The binder covers a patch of a bacterial BLUF domain-containing protein made of loops and neighbouring helices, where exposed aromatic side chains lie among charged ones.

Target sequence: MENCRLIYRSTCRDGFIDNADLRELVSKSAENNRVQGITGMLILSGDQFLQVLEGPSDAVNRLYARIIVDSRHEDLRLISYEQISERHFKDWDMSLVDLYDLPKPARDLLARKYPSRNGIVPIPERVHEAYALLLDAKFLCQGRPWERDSA

Starting binder: QEEDDDDDDEEYNRRYFNFMMSKLFKRLRDAIRNGGDVEAAARKAIKKMIRLAKKAGISREVAREFARQHAPHYLDAEDYELFMRLFDELE

Folding the sequences together gives this model.
């Protein structure tokens, strides 16, 4: 059984859905993802999604096929698909991370690294930059480095 | 404390709201241009505007004034008047 990592971006067609609706949707699908051995993370920045999926290639491929036809977003763009020997998001159950909701220290860190004219963290188009944003979001949510600095 | 950051947070929330609202109005315009039901599209957009305002800590009065100022850039007069009437009907 070979694992892969798939990264894609898209535009939330209902970019007006609040996070409670999105979190409920993600939560209802999480058990199926867990049974199929899929882990990952979903980022929302403004109306842009960035998602990483890790797991068995056949399961990830089937999930991505359903994601492509999901009416809640548009302009999907596959950023990368690769075989992997190690997962980097295995402790994640596909939780939604809305970058707007991050505490100010985390938002400032992201804004400095991913500058934007409107203050919204842009979703990078290059593989390495998109992967870095996903890892940054994971680190900020798990470690809470701003708590150690603001004591 | 929050005092040094109060203006920054308020400006941050306002920038977020403005950005998301510009997307909302553009999509409403596109839906109307594509032959969609204007009233249904407007009601959907208004509900999302109110949700976004709550998320960003923007009062309904401020959101209404934003719509009054900016919706005419995207909607013709007839659609604009309908939008504002529907906005005042929703809670």
């Amino acid at each position: 059984m070979e694992n892969c990592r798939l990264i894609y971006r898209s535009t939330c067609r209902d970019g007006f859905i609040d996070n409670a609706d999105l979190r409920e949707l993600v939560s209802k699908s999480a058990e199926n993802n867990r049974v199929q051995g899929i882990t990952g993370m979903l980022i929302l920045s403004g109306d842009q999604f960035l998602q990483v999926l890790e797991g068995p290639s056949d399961a990830v491929n089937r999930l991505y096929a359903r994601i492509i036809v999901d009416s809640r977003h548009e302009d999907l763009r596959l950023i990368s698909y690769e075989q992997i020997s190690e997962r980097h998001f295995k402790d994640w159950d596909m939780s939604l991370v809305d970058l707007y909701d991050l505490p100010k220290p985390a938002r400032d860190l992201l804004a400095r690294k991913y500058p934007s004219r409107n203050g919204i963290v842009p979703i990078p188009e290059r593989v390495h930059e998109a992967y870095a944003l996903l890892l940054d979001a994971k680190f900020l949510c798990q470690g809470r480095p701003w708590e150690r600095d603001s004591a | 404390q929050e005092e040094d950051d109060d203006d920054d947070d308020e400006e941050y929330n306002r920038r977020y709201f403005n950005f998301m609202m510009s997307k909302l109005f553009k999509r409403l315009r596109d839906a109307i241009r594509n032959g969609g039901d204007v009233e249904a599209a407007a009601r959907k957009a208004i509900k999302k505007m109110i949700r976004l305002a709550k998320k960003a800590g923007i009062s309904r009065e401020v959101a209404r004034e934003f719509a009054r100022q900016h919706a005419p850039h995207y909607l013709d007069a007839e659609d604009y008047e309908l939008f504002m009437r529907l906005f005042d009907e929703l809670e």

All structures and outcomes here are computed predictions, not measurements. Each design mutates the binder and is compared with the working design, the best so far.

What happens with p.Arg27Leu in the binder's first helix and p.Lys55Gly in its second? Predicted binding is weaker, and no reliable placement emerges. Arg27 originally bonds to target Asp47 and the Cys12 and Arg13 backbone, while Lys55 bonds to target Asn19 and Asp98. Neither replacement side chain can do this.

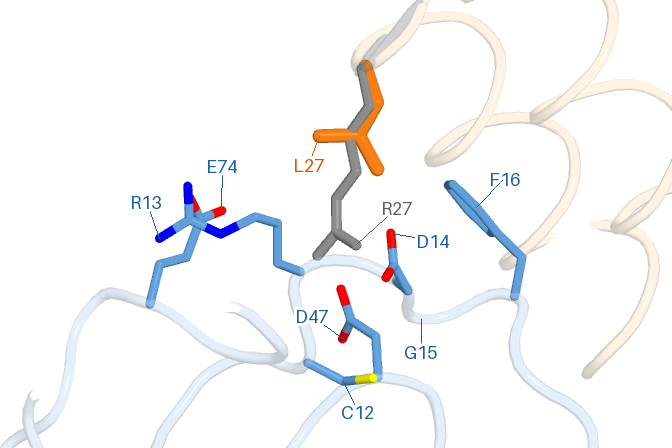
p.Arg27Leu, overlaid on the earlier pose near target Arg13 and Asp47, with the old side chain gray, the new orange and target residues blue. In every panel, a dashed line is a polar contact in that particular model; the text counts only contacts that most of the models share.

How do p.Phe19Gln and p.Lys48Leu fare? They are expected to reduce affinity, and the binding mode is uncertain. They remove a ring lying against target Ile120 and a charge paired with target Asp14; either loss might matter.

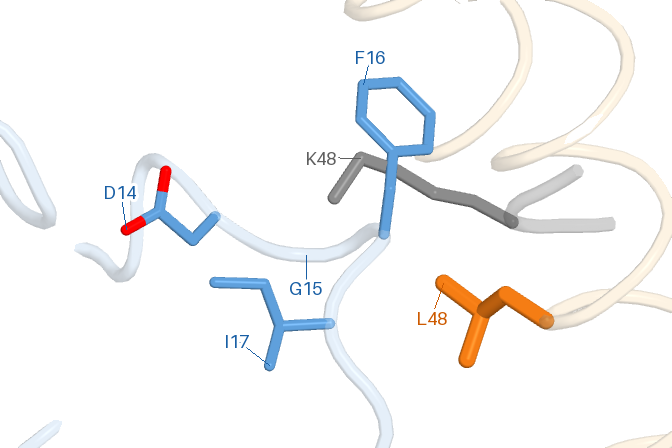
p.Lys48Leu near target Asp14 and Phe16.

What of p.Arg15Glu with p.Ala56Met? The pair is predicted to be neutral and is not kept. Glu15 and Met56 lie more closely against target Asn118 and Tyr100, respectively, without evident benefit.

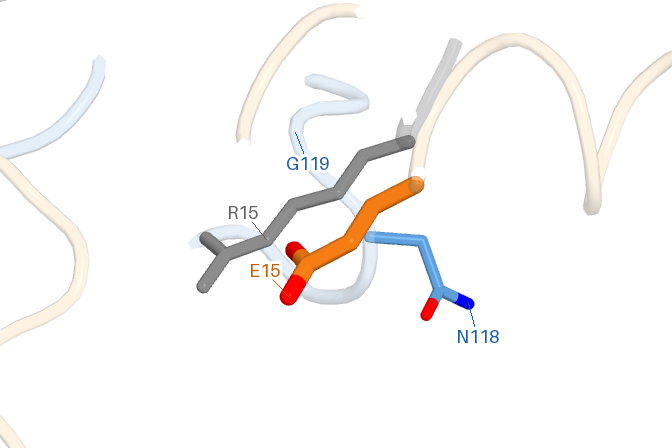
p.Arg15Glu beside target Asn118 and Gly119.

Now take p.Tyr12Lys, p.Lys44Glu and p.Leu52Phe: what follows? This design underperforms in silico, with no dependable pose. Of the original residues, only Tyr12 has steady partners, target Tyr100 and Arg107, but the blame cannot be assigned to one mutation.

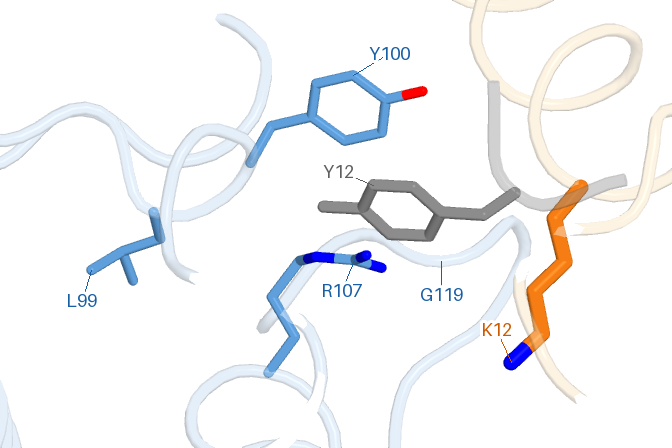
p.Tyr12Lys near target Tyr100 and Arg107.

What do p.Tyr12Arg and p.Phe19Thr do? Predicted binding is much stronger, and this becomes the working design. Arg12 gives up contact with target Tyr100 and forms a salt bridge with target Asp108, despite the like charge of nearby Arg107. Thr19 still touches target Ile120 and adds a hydrogen bond to the Asn118 backbone, which phenylalanine's ring cannot make. Binder Met20 and Lys55 also gain contact with target Phe16.

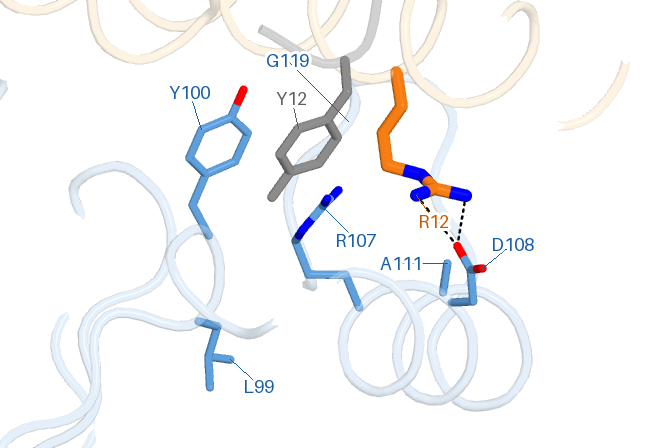
p.Tyr12Arg near target Tyr100, Arg107 and Asp108.

How does the second helix take p.Lys44Tyr and p.Leu52Trp? They are predicted to be highly damaging, leaving the pose unresolved. In the working design, Lys44 pairs with target Asp14 and Leu52 rests against target Phe16. Tyrosine removes the charge, and tryptophan may be too bulky.

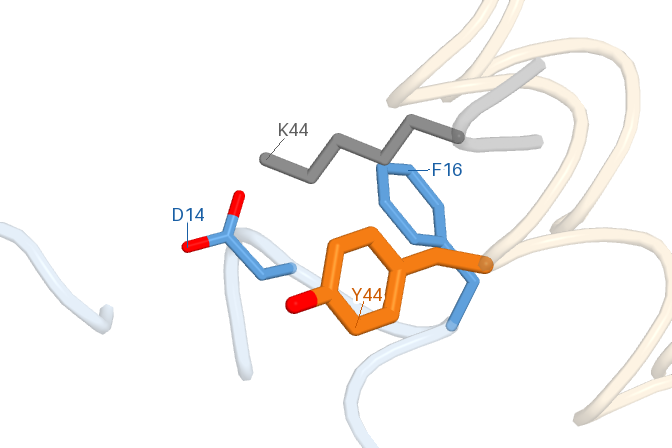
p.Lys44Tyr near target Asp14 and Phe16.

And p.Met20Phe with p.Leu52Arg? Affinity is expected to fall sharply, and the binder finds no convincing position. Both original residues touch target Phe16, with Met20 also reaching Gly46 and Ile120. A rigid ring and a charge plausibly disturb this nonpolar cluster.

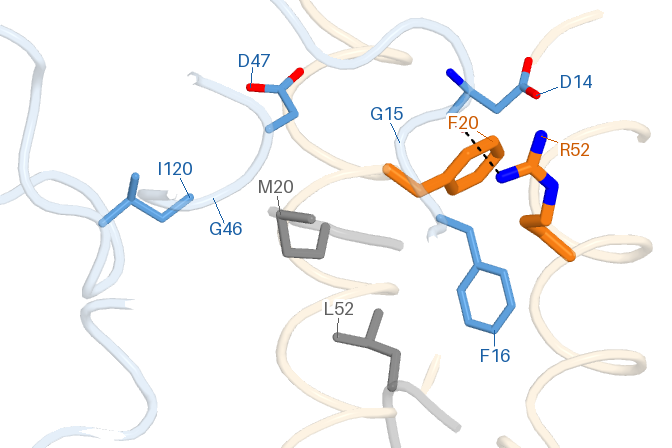
p.Met20Phe and p.Leu52Arg around target Phe16, Gly46 and Ile120.

Where do p.Arg27Asn and p.Ala56Tyr lead? The design underperforms badly in silico. Short, neutral Asn27 reaches target Asp14 but loses arginine's salt bridges to Asp47 and Glu74. Tyr56 gains target Tyr100 and Asp101, apparently too little to compensate, and binder Thr19 loses its hydrogen bond.

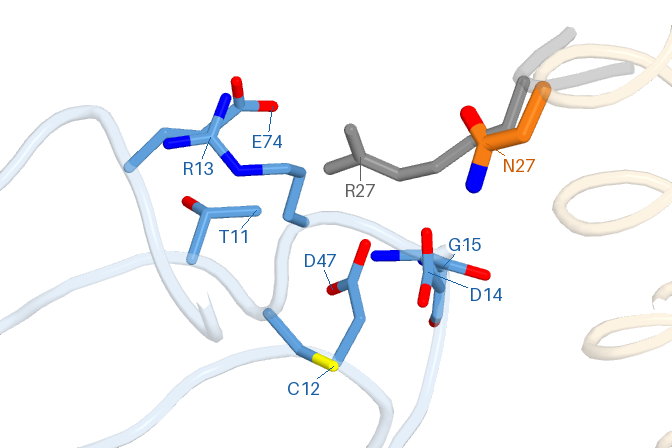
p.Arg27Asn near target Asp14, Asp47 and Glu74.

What is the effect of p.Asp9Ser and p.Lys23Glu in the first helix? They are predicted to be strongly deleterious, with no trustworthy pose. Asp9 pairs with target Arg107, and Lys23 with target Asp47. Serine removes one attraction, while glutamate probably turns the other into repulsion.

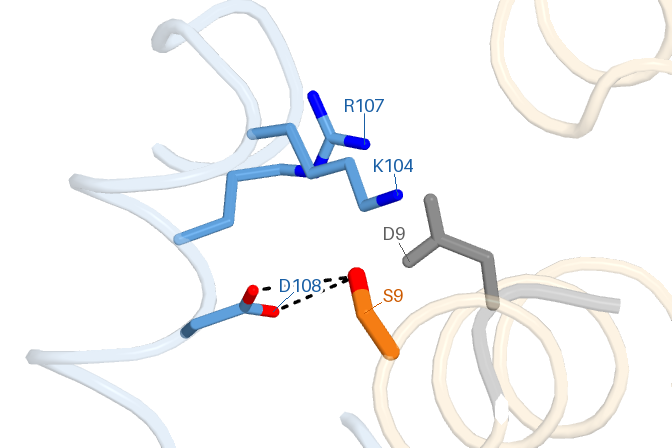
p.Asp9Ser near target Lys104, Arg107 and Asp108.

How do p.Leu24Phe and p.Arg27Tyr compare? Predicted binding is far weaker. Phe24 touches target Phe16 as leucine does, but binder Leu52 loses that contact. Tyr27 hydrogen-bonds to target Asp47, yet gives up the salt bridges and backbone bonds of arginine, a likely cost on this acidic patch.

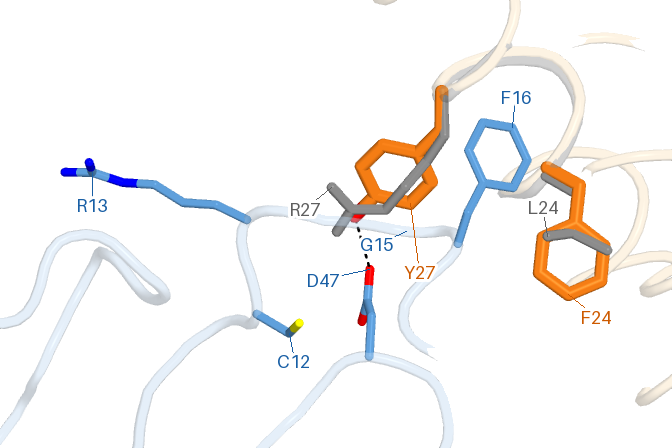
p.Arg27Tyr and p.Leu24Phe near target Phe16 and Asp47, with the old binder overlaid on the new pose.

What comes of p.Arg12Tyr with p.Lys44His? They are expected to enhance affinity, and both enter the working design. The restored Tyr12 trades the target Asp108 salt bridge for contact with Tyr100 and Arg107, plus a hydrogen bond to the Tyr100 backbone. His44 holds target Asp14 by a hydrogen bond instead of a salt bridge. With tyrosine back, Arg12 looks inessential to the earlier gain.

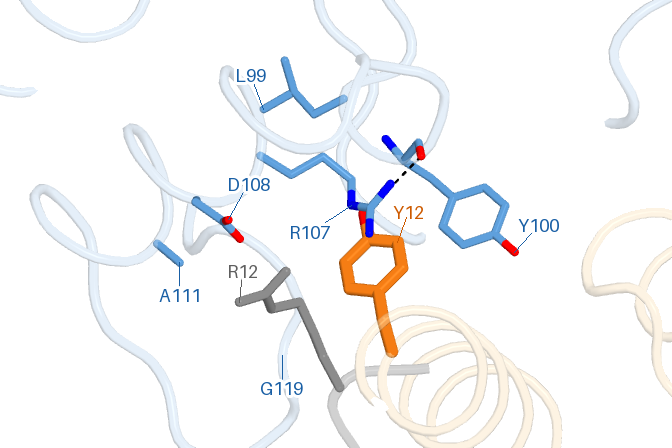
p.Arg12Tyr near target Tyr100, Arg107 and Asp108.

What about p.Asn13His, p.Arg27Lys and p.Lys48Leu together? The trio outperforms the working design in silico and replaces it. His13 retains a hydrogen bond to target Tyr100 and adds ring contact. Lys27 preserves the positive charge, the target Glu74 salt bridge and the bond to the Arg13 backbone. Leu48 touches target Phe16 as well as Asp14, perhaps extending the nonpolar cluster. Its appearance in an earlier unfavourable pair shows why grouped mutations are hard to judge singly.

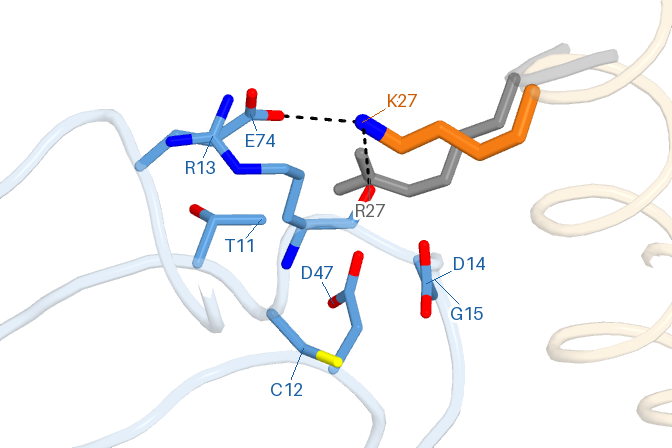
p.Arg27Lys near target Arg13, Asp14 and Glu74.

How are p.Asp9Glu, p.Arg51Ala and p.Ala56Thr received? They are predicted to be tolerated, though the working design stays. Glu9 keeps the target Arg107 salt bridge and reaches Lys104, Ala51 loses the bridge to target Asp18, and Thr56 meets target Tyr100. These changes may be minor or may cancel.

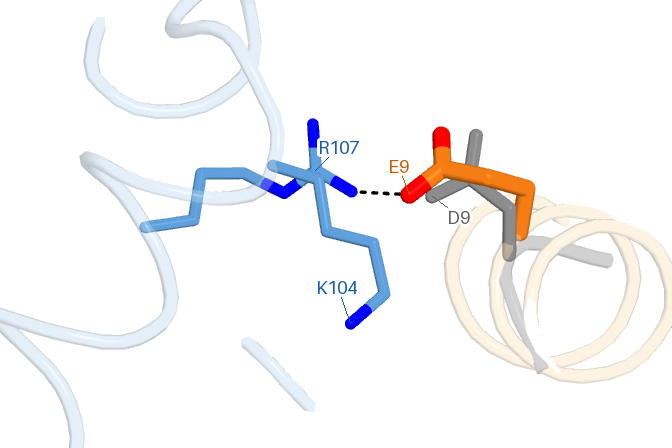
p.Asp9Glu beside target Lys104 and Arg107.

What results from p.Asp30Gln and p.Asn34Arg, farther along the first helix? They are expected to reduce affinity greatly. Neither original residue has a steady target partner, nor does Gln30. Arg34 pairs with target Asp14 and Glu74 but approaches positive Arg13. The pose shifts and binder Lys27 loses Glu74, suggesting that the new charge competes with an existing anchor.

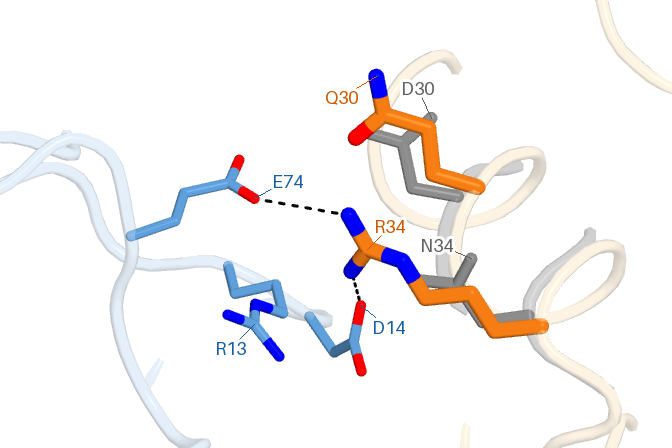
p.Asn34Arg and p.Asp30Gln near target Arg13, Asp14 and Glu74, with the old binder overlaid on the new pose.

How does a design with p.Asp9Asn, p.Met20Tyr and p.Leu24Tyr behave? Predicted binding is much weaker. Asn9 exchanges the salt bridge to target Arg107 for a hydrogen bond. Tyr20 bonds to target Asp47 but leaves Phe16, whose backbone Tyr24 now engages. Binder Lys27 loses target Glu74, so the rings may gain their bonds at a neighbour's expense.

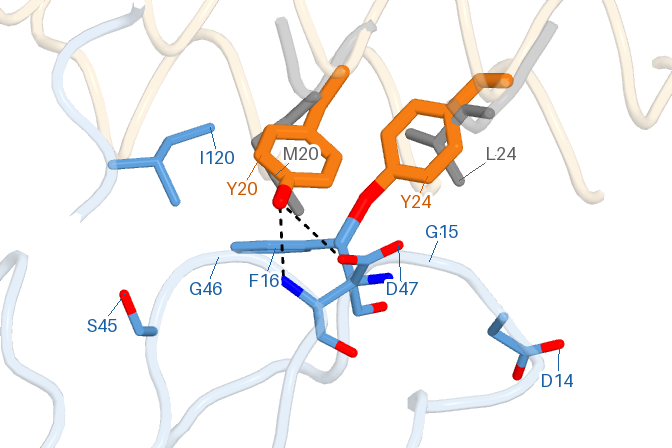
p.Met20Tyr and p.Leu24Tyr near target Phe16, Gly46 and Asp47.

What do p.Asp7Pro and p.Lys47Tyr change? They are predicted to be neutral and are set aside. Neither position, early in the first helix or within the second, makes lasting target contact before or after, which probably explains the indifference.

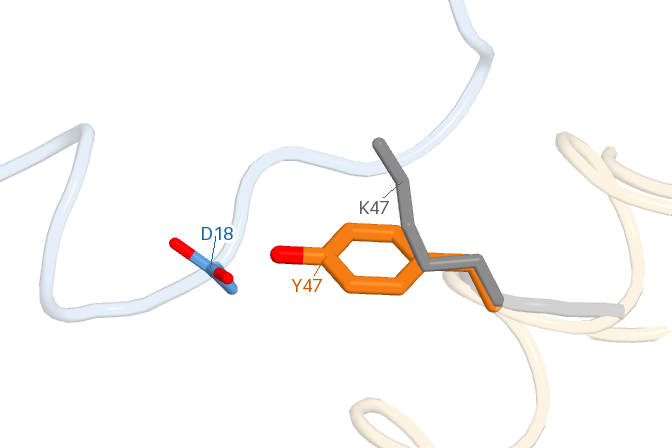
p.Lys47Tyr with target Asp18.

What follows from p.Asp9Glu, p.Tyr16Phe and p.Met20Phe? The combination is predicted to be deleterious. Glu9 again keeps target Arg107. Binder Phe16 stays against target Tyr100 but swaps Ile120 for the target's own Phe16, while Phe20 makes the opposite exchange. Binder Thr19 loses target Ile120, hinting that the rearranged centre fits less well.

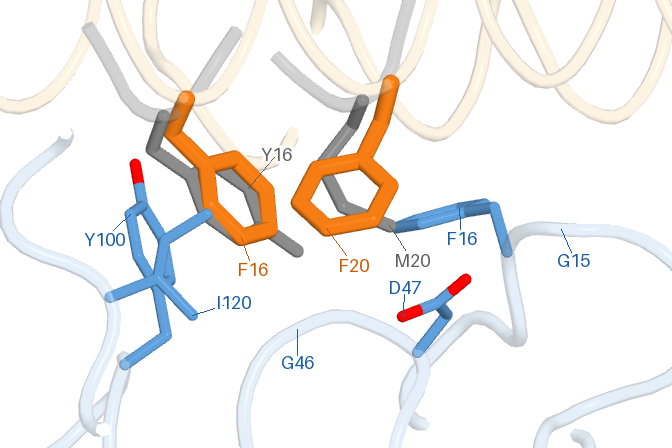
p.Met20Phe and p.Tyr16Phe among target Phe16, Tyr100 and Ile120.

And how do p.Tyr12Lys and p.His13Trp fare? They underperform in silico. Lys12 leaves target Tyr100 and Arg107 to pair with Asp108. Trp13 covers the vacated residues but lacks histidine's hydrogen bond to Tyr100. Since Arg12 makes a similar trade in a favourable design, that trade alone does not explain the result.

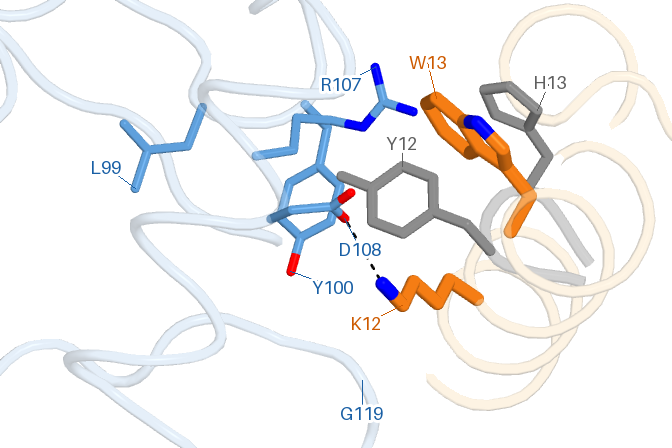
p.Tyr12Lys and p.His13Trp near target Tyr100, Arg107 and Asp108.

The best design overall carries p.Asn13His, p.Phe19Thr, p.Arg27Lys, p.Lys44His and p.Lys48Leu. Its interface is modelled with confidence, and its predicted binding is far stronger than that of the start.

Final binder: QEEDDDDDDEEYHRRYFNTMMSKLFKKLRDAIRNGGDVEAAARHAIKLMIRLAKKAGISREVAREFARQHAPHYLDAEDYELFMRLFDELE

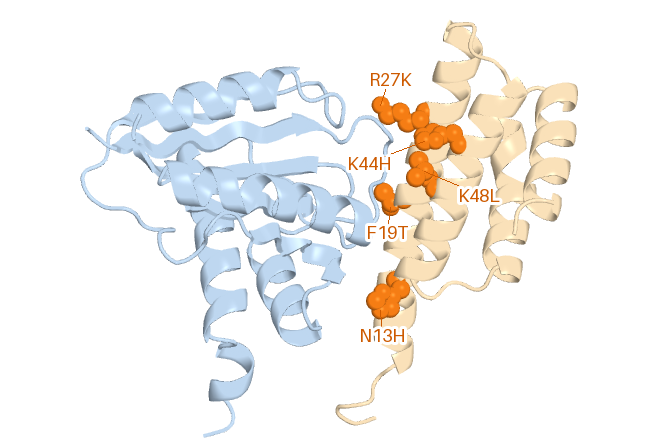
The final complex, with the target pale blue, the binder pale orange and side chains that differ from the start as orange spheres.

The predictions favor a nonpolar centre flanked by matched charges, though every preference is inferred from combined mutations. Binder Met20, Leu24, Leu48 and Leu52 supply aliphatic side chains around target Phe16. Binder Tyr12, His13 and Tyr16 set rings against target Tyr100, and small Thr19 sits by target Ile120. Binder position 9 suits an acid facing target Arg107. Long, positive side chains suit binder positions 23, 27 and 55, facing target Asp47, Glu74 and Asp98, respectively.

The predictions argue against aromatic rings at binder positions 20, 24 and 52, lysine at 12, arginine at 34 or 52, and removing the charges at 9, 23, 27 and 55. Added contacts appear worthwhile only when these anchors stay in place.